Client: The target is L-2,4-diaminobutyric acid acetyltransferase from Pseudomonadota.

Target sequence: MTSALKTPVVAAPNLTLRQPEKADGLRVYELIEQSPPLDLNSCYSYLLHSWHFADTCILAEEGDILAGYISGYIPPKQHDTLFIWQVVSAARYRGTGLALTLLAGLLARPACRDVRFLETTVSPSNKASARLFTKLAERLNCPLSISTQFDADLFGAGHEPEQLFRIGPFPAPLANSAQPLSH

Starting minibinder: VDDDDDRIRIVFQDPPGSSPARRRLLADLRDRFARAVRAQIRELREENRDRDGFLAAFQLVDEDGNEIWVLVDFESPGDEDGEDTITVWFFSVD

The predicted pose of the binder on its target:
Amino acid sequence: MTSALKTPVVAAPNLTLRQPEKADGLRVYELIEQSPPLDLNSCYSYLLHSWHFADTCILAEEGDILAGYISGYIPPKQHDTLFIWQVVSAARYRGTGLALTLLAGLLARPACRDVRFLETTVSPSNKASARLFTKLAERLNCPLSISTQFDADLFGAGHEPEQLFRIGPFPAPLANSAQPLSH
Amino acid sequence: VDDDDDRIRIVFQDPPGSSPARRRLLADLRDRFARAVRAQIRELREENRDRDGFLAAFQLVDEDGNEIWVLVDFESPGDEDGEDTITVWFFSVD
Repeated sequence: MTSALKTPVVAAPNLTLRQPEKADGLRVYELIEQSPPLDLNSCYSYLLHSWHFADTCILAEEGDILAGYISGYIPPKQHDTLFIWQVVSAARYRGTGLALTLLAGLLARPACRDVRFLETTVSPSNKASARLFTKLAERLNCPLSISTQFDADLFGAGHEPEQLFRIGPFPAPLANSAQPLSH
Repeated sequence: VDDDDDRIRIVFQDPPGSSPARRRLLADLRDRFARAVRAQIRELREENRDRDGFLAAFQLVDEDGNEIWVLVDFESPGDEDGEDTITVWFFSVD
């Protein structure tokens, strides 16, 4: 007999999920800088993501603290596909399911209403990303295919190949398609 | 005051394509946590009353101490005199 059963409670604080804005570029840069072994791009790159690609990117914040970030875009020649560029969670949120929750929030956006596939590239050594995207395919109950997208020699010396994870087709979009248009 | 709950339509969504086993898990979570989720949604609406919509997340802690993410998507109908619709997802739960 255990007496450890408790009334369910909400764990504070709430996270605000939103697309990035110009001022968030440096915040994202600093979060990724603090998150080895993620590749750190220039701050300018994160400013561009917060401008041109803002509606296919998502961040989570706890007040002024950035809890997580995902960058992505819809390739110009693959309008039914969301490509995920980087995924990062702050240290205290790693392993909690936040990244998967952010992917769901991103796929629910109006900008993703026509998305039927999600793609990303994963280095073989990046087991955390492989688990994340495998779990996403499980939650969506849809196929996952894995193939070599970039052979190692395309990077010059000392780089792993990048494997394409392709998830889909989704049985239906997560985006709330009924709200913006019914016919 | 008492009609505040009647002005909010809360919809618990299953991810598209969820397996029968997963739908049962999600239904159980909805039944167990409906009151806690409604209470938190009222707080989120108050914090965001100046906005036409928001996306938010919070964690529930079950009786075993497991943390469960809840994703909340709020959308006001804008110019219409309609209900606010709040969509709730238990997407990341095992």

Consultant: Every structure and binding change here is computed from a prediction for each variant, and none is measured.

Client: Aspartate in place of the binder's Phe58: good idea or bad idea for binding?

Consultant: Bad idea; predicted binding drops sharply. Phe58, on the binder's second strand, rests against Val10 and Asn14 in a target loop. With aspartate, no reliable bound arrangement emerges. A short, charged side chain probably cannot replace the ring's broad nonpolar surface.

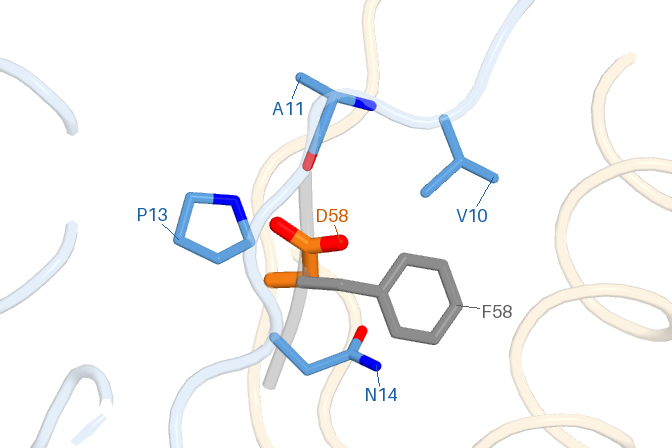
Aspartate in place of Phe58, overlaid on the parent's pose near target Val10 and Asn14, with the old side chain gray, the new one orange and target residues blue. These views use one predicted model apiece and draw its polar contacts as dashes; the description keeps to bonds found in a majority of the models.

Client: Indicate whether valine in place of Leu55 raises, lowers or preserves binding.

Consultant: It lowers it, by prediction. Leu55, on the same strand, pairs its backbone with target Leu17 and touches both Leu17 and Gly105. Valine keeps the Leu17 contacts but loses Gly105, as does the binder's Leu71. Valine seems too short to bridge the target's strand and helix.

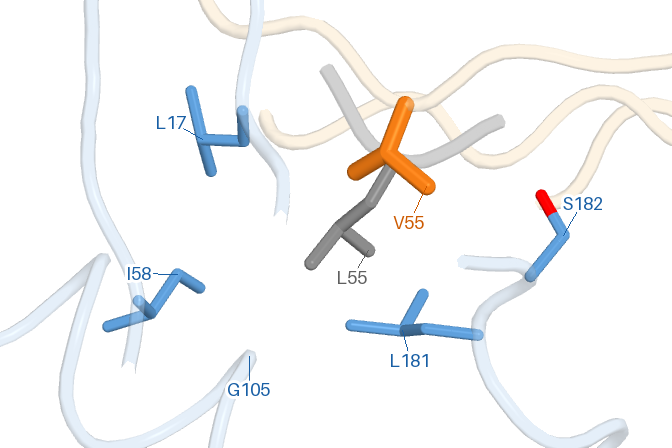
Valine in place of Leu55, with target Leu17 and Gly105.

Client: Good or bad for binding: glycine in place of Ala36?

Consultant: Bad, in the model. Ala36, in the binder's first helix, only grazes target Val10, and glycine makes no lasting contact. The binder gains contacts with target Gln179 and Leu181 but loses some with Leu100 and Gly105. Glycine's flexibility may loosen the helix and disturb the fit.

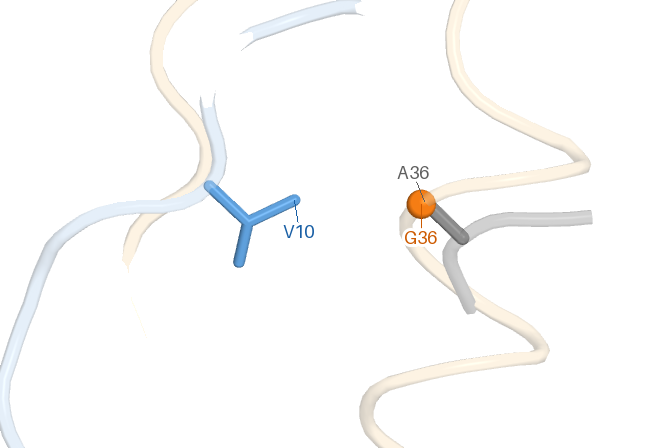
Glycine in place of Ala36, with target Val10.

Client: Is glutamate in place of Pro15 a good idea or a bad one?

Consultant: A bad one; expected binding falls steeply. Pro15 sits in a binder loop and just brushes target Arg139, while the mutant has no dependable docked position. Such a faint contact hardly explains that. Perhaps proline's rigidity shapes the loop, whose next residues also meet the target.

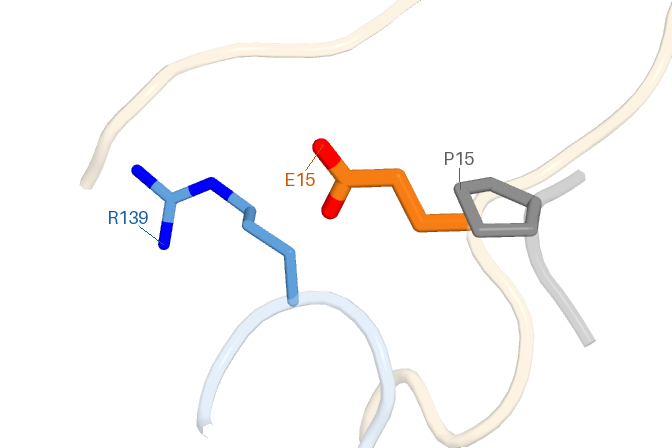
Glutamate in place of Pro15, overlaid on the parent's pose beside target Arg139.

Client: Does methionine in place of Phe33 raise, lower or preserve binding?

Consultant: It lowers predicted binding. Both side chains reach from the first helix to target Pro8, and the mutant even adds a contact between binder Gln13 and target Ser177. The contacts don't explain the decline, though a flat ring may suit proline better than a flexible chain does.

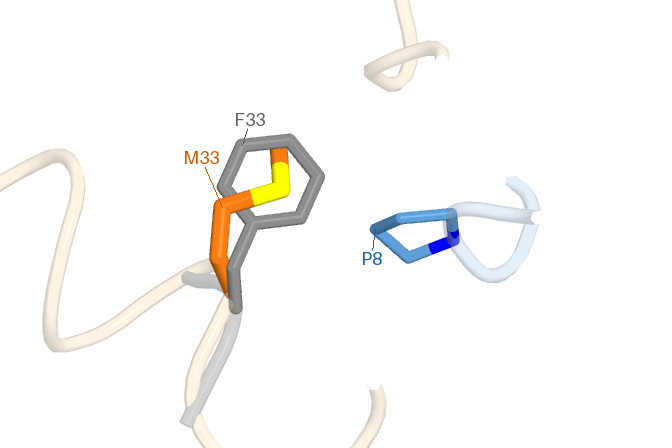
Methionine in place of Phe33, with target Pro8.

Client: Good or bad: arginine in place of Gly53?

Consultant: Good, according to the prediction. Gly53, on the second strand, has no persistent contact with the target. Arginine reaches Pro110 in a target loop and lies against it, so the gain plausibly comes from its length, with no salt bridge appearing. This mutant becomes the parent sequence.

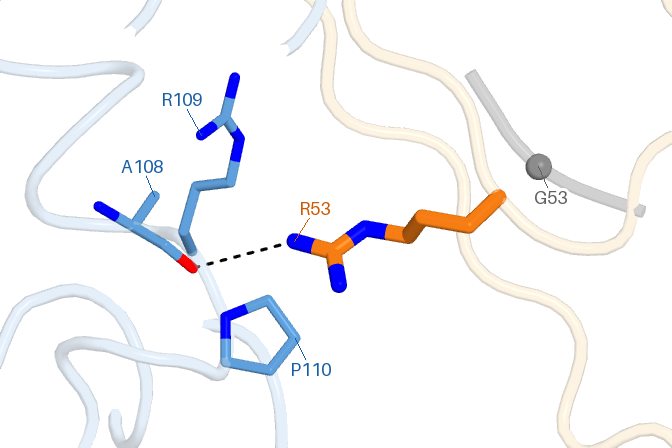
Arginine in place of Gly53, with target Ala108, Arg109 and Pro110.

Client: Histidine in place of Arg22: good idea or bad idea?

Consultant: Bad idea; modelled affinity drops. Arg22, in the first helix, lies against target Arg139 despite their shared positive charge. Histidine still touches Arg139, but the binder's Phe91 loses its contacts with Leu136 and Arg139, including a backbone hydrogen bond. Arg22 may help keep that patch arranged for Phe91.

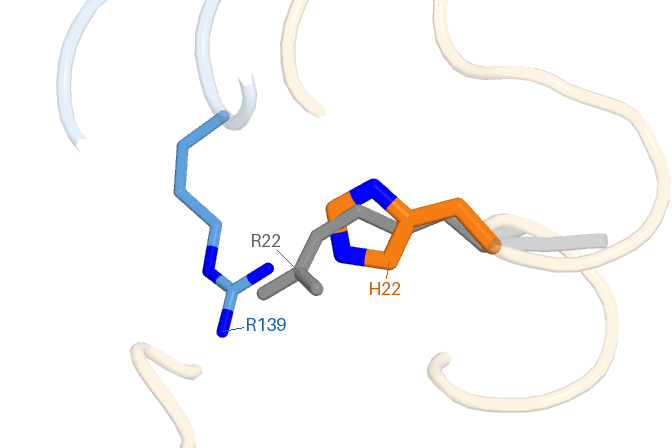
Histidine in place of Arg22, with target Arg139.

Client: Indicate what leucine in place of Trp69 does to binding.

Consultant: It lowers it greatly, the model predicts. From the third strand, Trp69 nestles against target Leu15, Tyr93, Gly97 and Leu98, and hydrogen-bonds to Thr96. With leucine, the binder finds no convincing placement. Leucine is also hydrophobic, but it lacks the large ring and its hydrogen-bond donor, and either could matter.

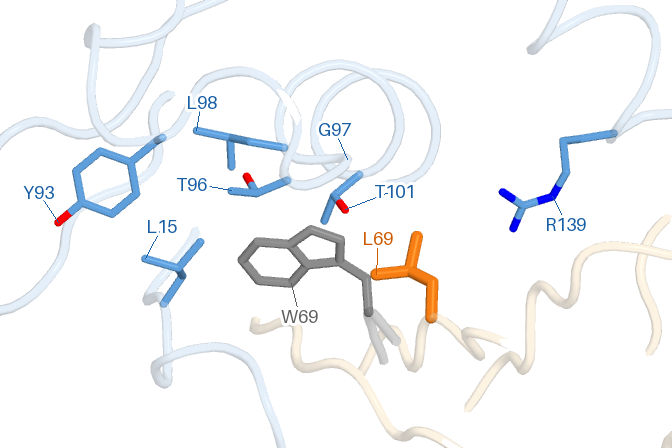
Leucine in place of Trp69, with target Leu15, Tyr93, Thr96, Gly97 and Leu98.

Client: Good or bad for binding: histidine in place of Leu71?

Consultant: Very bad, as computed. Leu71, also on the third strand, covers Thr101, Ala104 and Gly105 on a target helix. Histidine retains only Thr101, while binder Arg53 leaves Pro110 and Leu55 leaves Gly105. These small residues offer a shallow, largely nonpolar surface that likely suits leucine better than a polar ring.

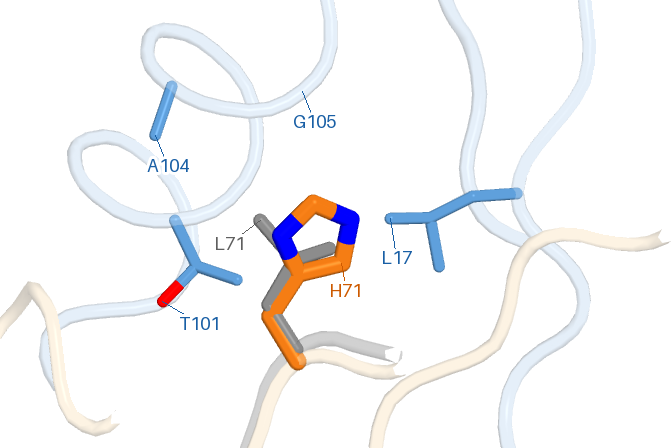
Histidine in place of Leu71, with target Thr101, Ala104 and Gly105.

Client: What about histidine in place of Phe91, good idea or bad?

Consultant: Bad idea; predicted affinity falls a long way. Phe91, in the binder's closing loop, sits among target Leu100, Ala104, Leu136, Arg139 and Leu140, and its backbone hydrogen-bonds to Arg139. Histidine merely skims Thr101 and Ala104. The binder shifts, and although its Ser92 now bonds to Arg139, Trp69 loses a hydrogen bond to Thr96. This leucine-lined pocket apparently needs a more hydrophobic ring.

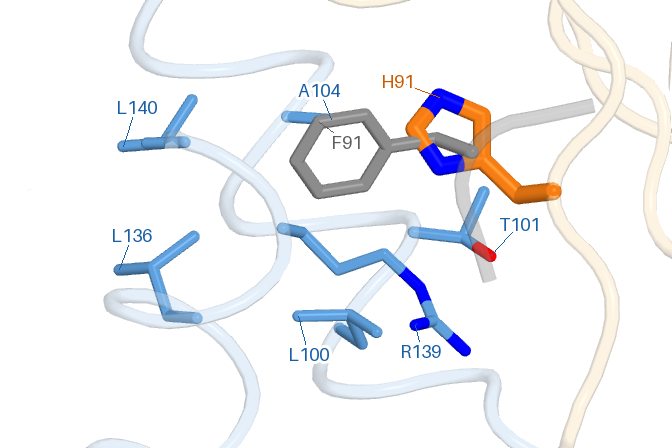
Histidine in place of Phe91, with target Leu100, Ala104, Leu136, Arg139 and Leu140.

Client: Does lysine in place of Ala57 raise, lower or preserve binding?

Consultant: It lowers expected binding drastically. Ala57, on the second strand, pairs its backbone with target Leu15 and tucks its methyl group against Leu17. The lysine mutant yields no trustworthy complex. I infer that a long, charged side chain has no room where the strands meet.

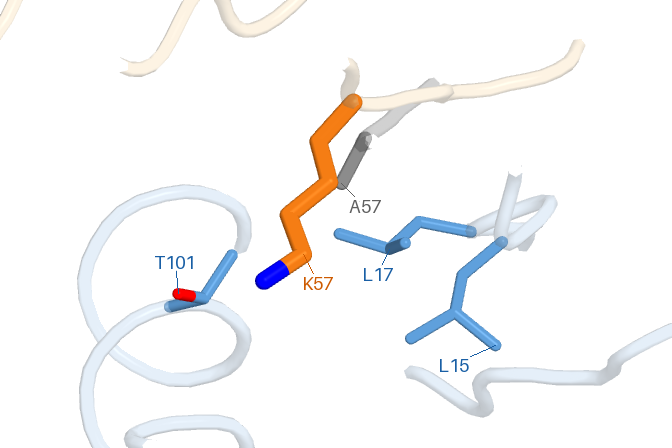
Lysine in place of Ala57, with target Leu15, Leu17 and Thr101.

Client: Good or bad: phenylalanine in place of Val61?

Consultant: Bad, by prediction. Val61, farther along that strand, pairs its backbone with target Val9 and touches Val9 and Ala11. Phenylalanine only brushes this stretch, and the backbone pairing of binder Gln59 with Ala11 goes too. Binder Glu67 gains a contact with target Thr96, but the bulky ring seems to pry the paired backbones apart.

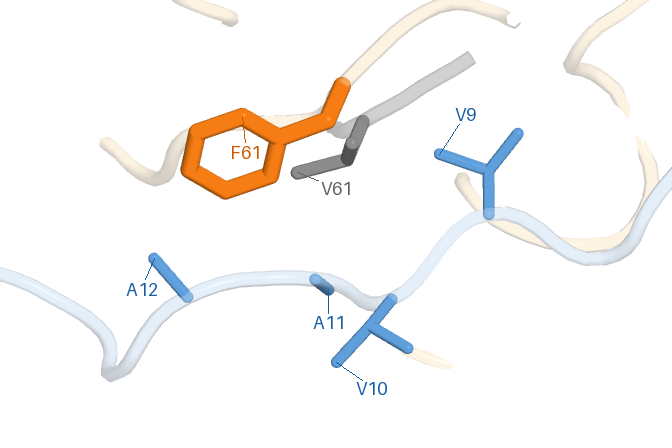
Phenylalanine in place of Val61, with target Val9, Val10, Ala11 and Ala12.

Client: Glutamate in place of Arg22: good idea or bad idea?

Consultant: Bad idea; computed binding drops heavily. An opposite charge might be expected to attract target Arg139, yet glutamate loses that contact and only grazes Glu138. Binder Phe91 also slips off Leu100 and Leu136, and Trp69 loses a hydrogen bond to Thr96. As with histidine here, Phe91 is disturbed, suggesting that arginine's long reach matters more than simple charge matching.

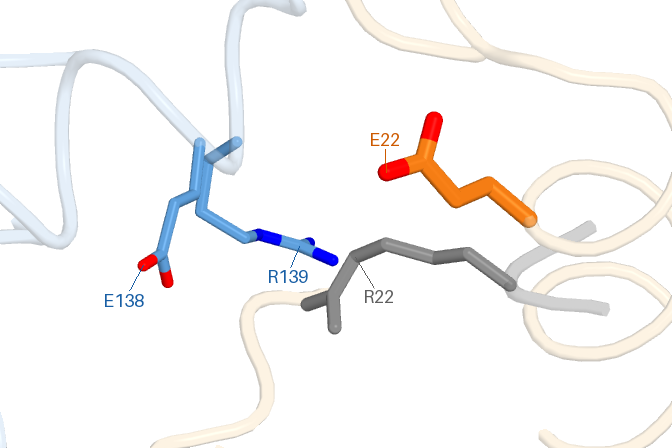
Glutamate in place of Arg22, with target Glu138 and Arg139.

Client: Indicate whether glutamine in place of Leu55 raises, lowers or preserves binding.

Consultant: It raises predicted binding substantially. Glutamine keeps leucine's backbone pairing with target Leu17 and its contacts with Leu17 and Gly105. It also adds hydrogen bonds to Arg109 and the backbone of Gly105. It appears to supply the reach valine lacks, plus a polar tip that finds partners. This mutant, which still carries Arg53, is now the parent sequence.

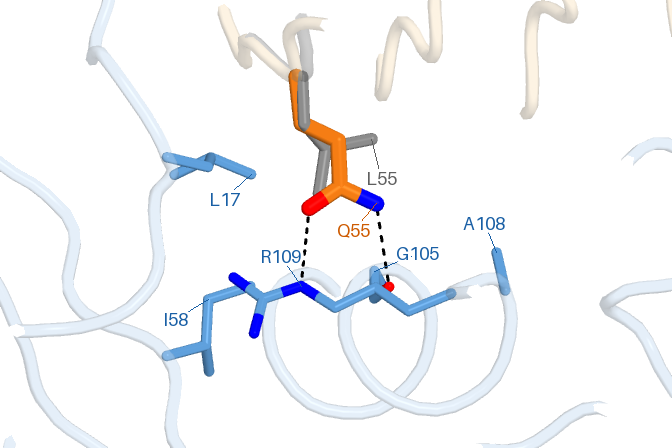
Glutamine in place of Leu55, with target Leu17, Gly105 and Arg109.

Client: Good or bad for binding: arginine in place of Leu71?

Consultant: Very bad, in the prediction. Arginine keeps target Gly105 and reaches Leu17, but gives up Thr101 and Ala104. Binder Arg53 loses Pro110, and the hydrogen bond to target Asn141 passes from binder Pro16 and Ser18 to Gly17. Like histidine, arginine is probably too polar and the wrong shape for this helix face.

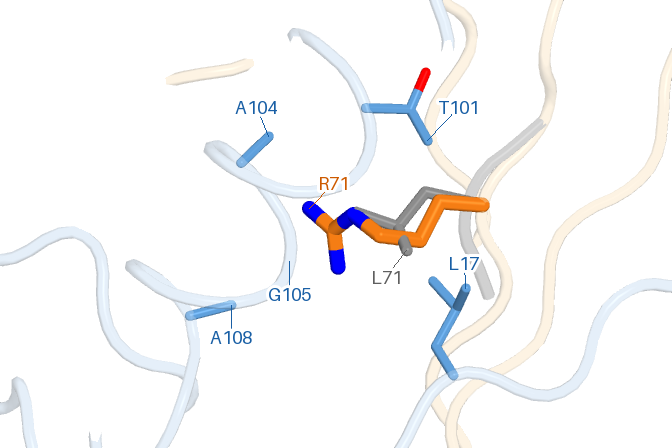
Arginine in place of Leu71, with target Leu17, Thr101, Ala104 and Gly105.

Client: Which design comes out best overall?

Consultant: The one with arginine in place of Gly53 and glutamine in place of Leu55. It is predicted to bind far better than the starting design, with a confidently modelled interface.

Final sequence: VDDDDDRIRIVFQDPPGSSPARRRLLADLRDRFARAVRAQIRELREENRDRDRFQAAFQLVDEDGNEIWVLVDFESPGDEDGEDTITVWFFSVD

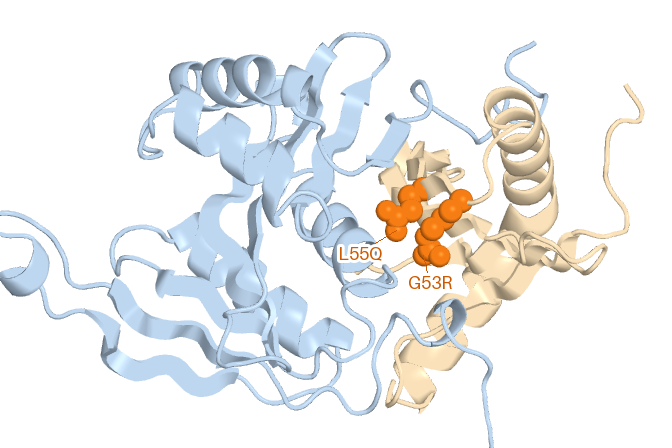
The final complex, with the target pale blue, the binder pale orange and the side chains that differ from the start as orange spheres.

Client: So what does this target want from a binder?

Consultant: The predictions favor a strand that pairs through binder positions 55, 57, 59 and 61 with target Leu17, Leu15, Ala11 and Val9. Along it, they prefer small Ala57, compact Val61 and aromatic Phe58. At its edge, Gln55 offers both reach and hydrogen bonding, and long Arg53 extends to target Pro110.

They also favor well-fitted hydrophobic side chains: Trp69 by target Tyr93 and Thr96, Leu71 on the helix face around Ala104, and Phe91 in the leucine-lined pocket. Pro15, Arg22, Phe33 and Ala36 are worth keeping, even though their direct contacts look modest or, for Arg22, unfavorable.

They argue against polar or charged replacements at binder positions 58, 71 and 91, bulk at 57 and 61, smaller side chains at 55 and 69, glycine at 36, and adding glutamate at 15 or 22 merely because the target's Arg139 is nearby.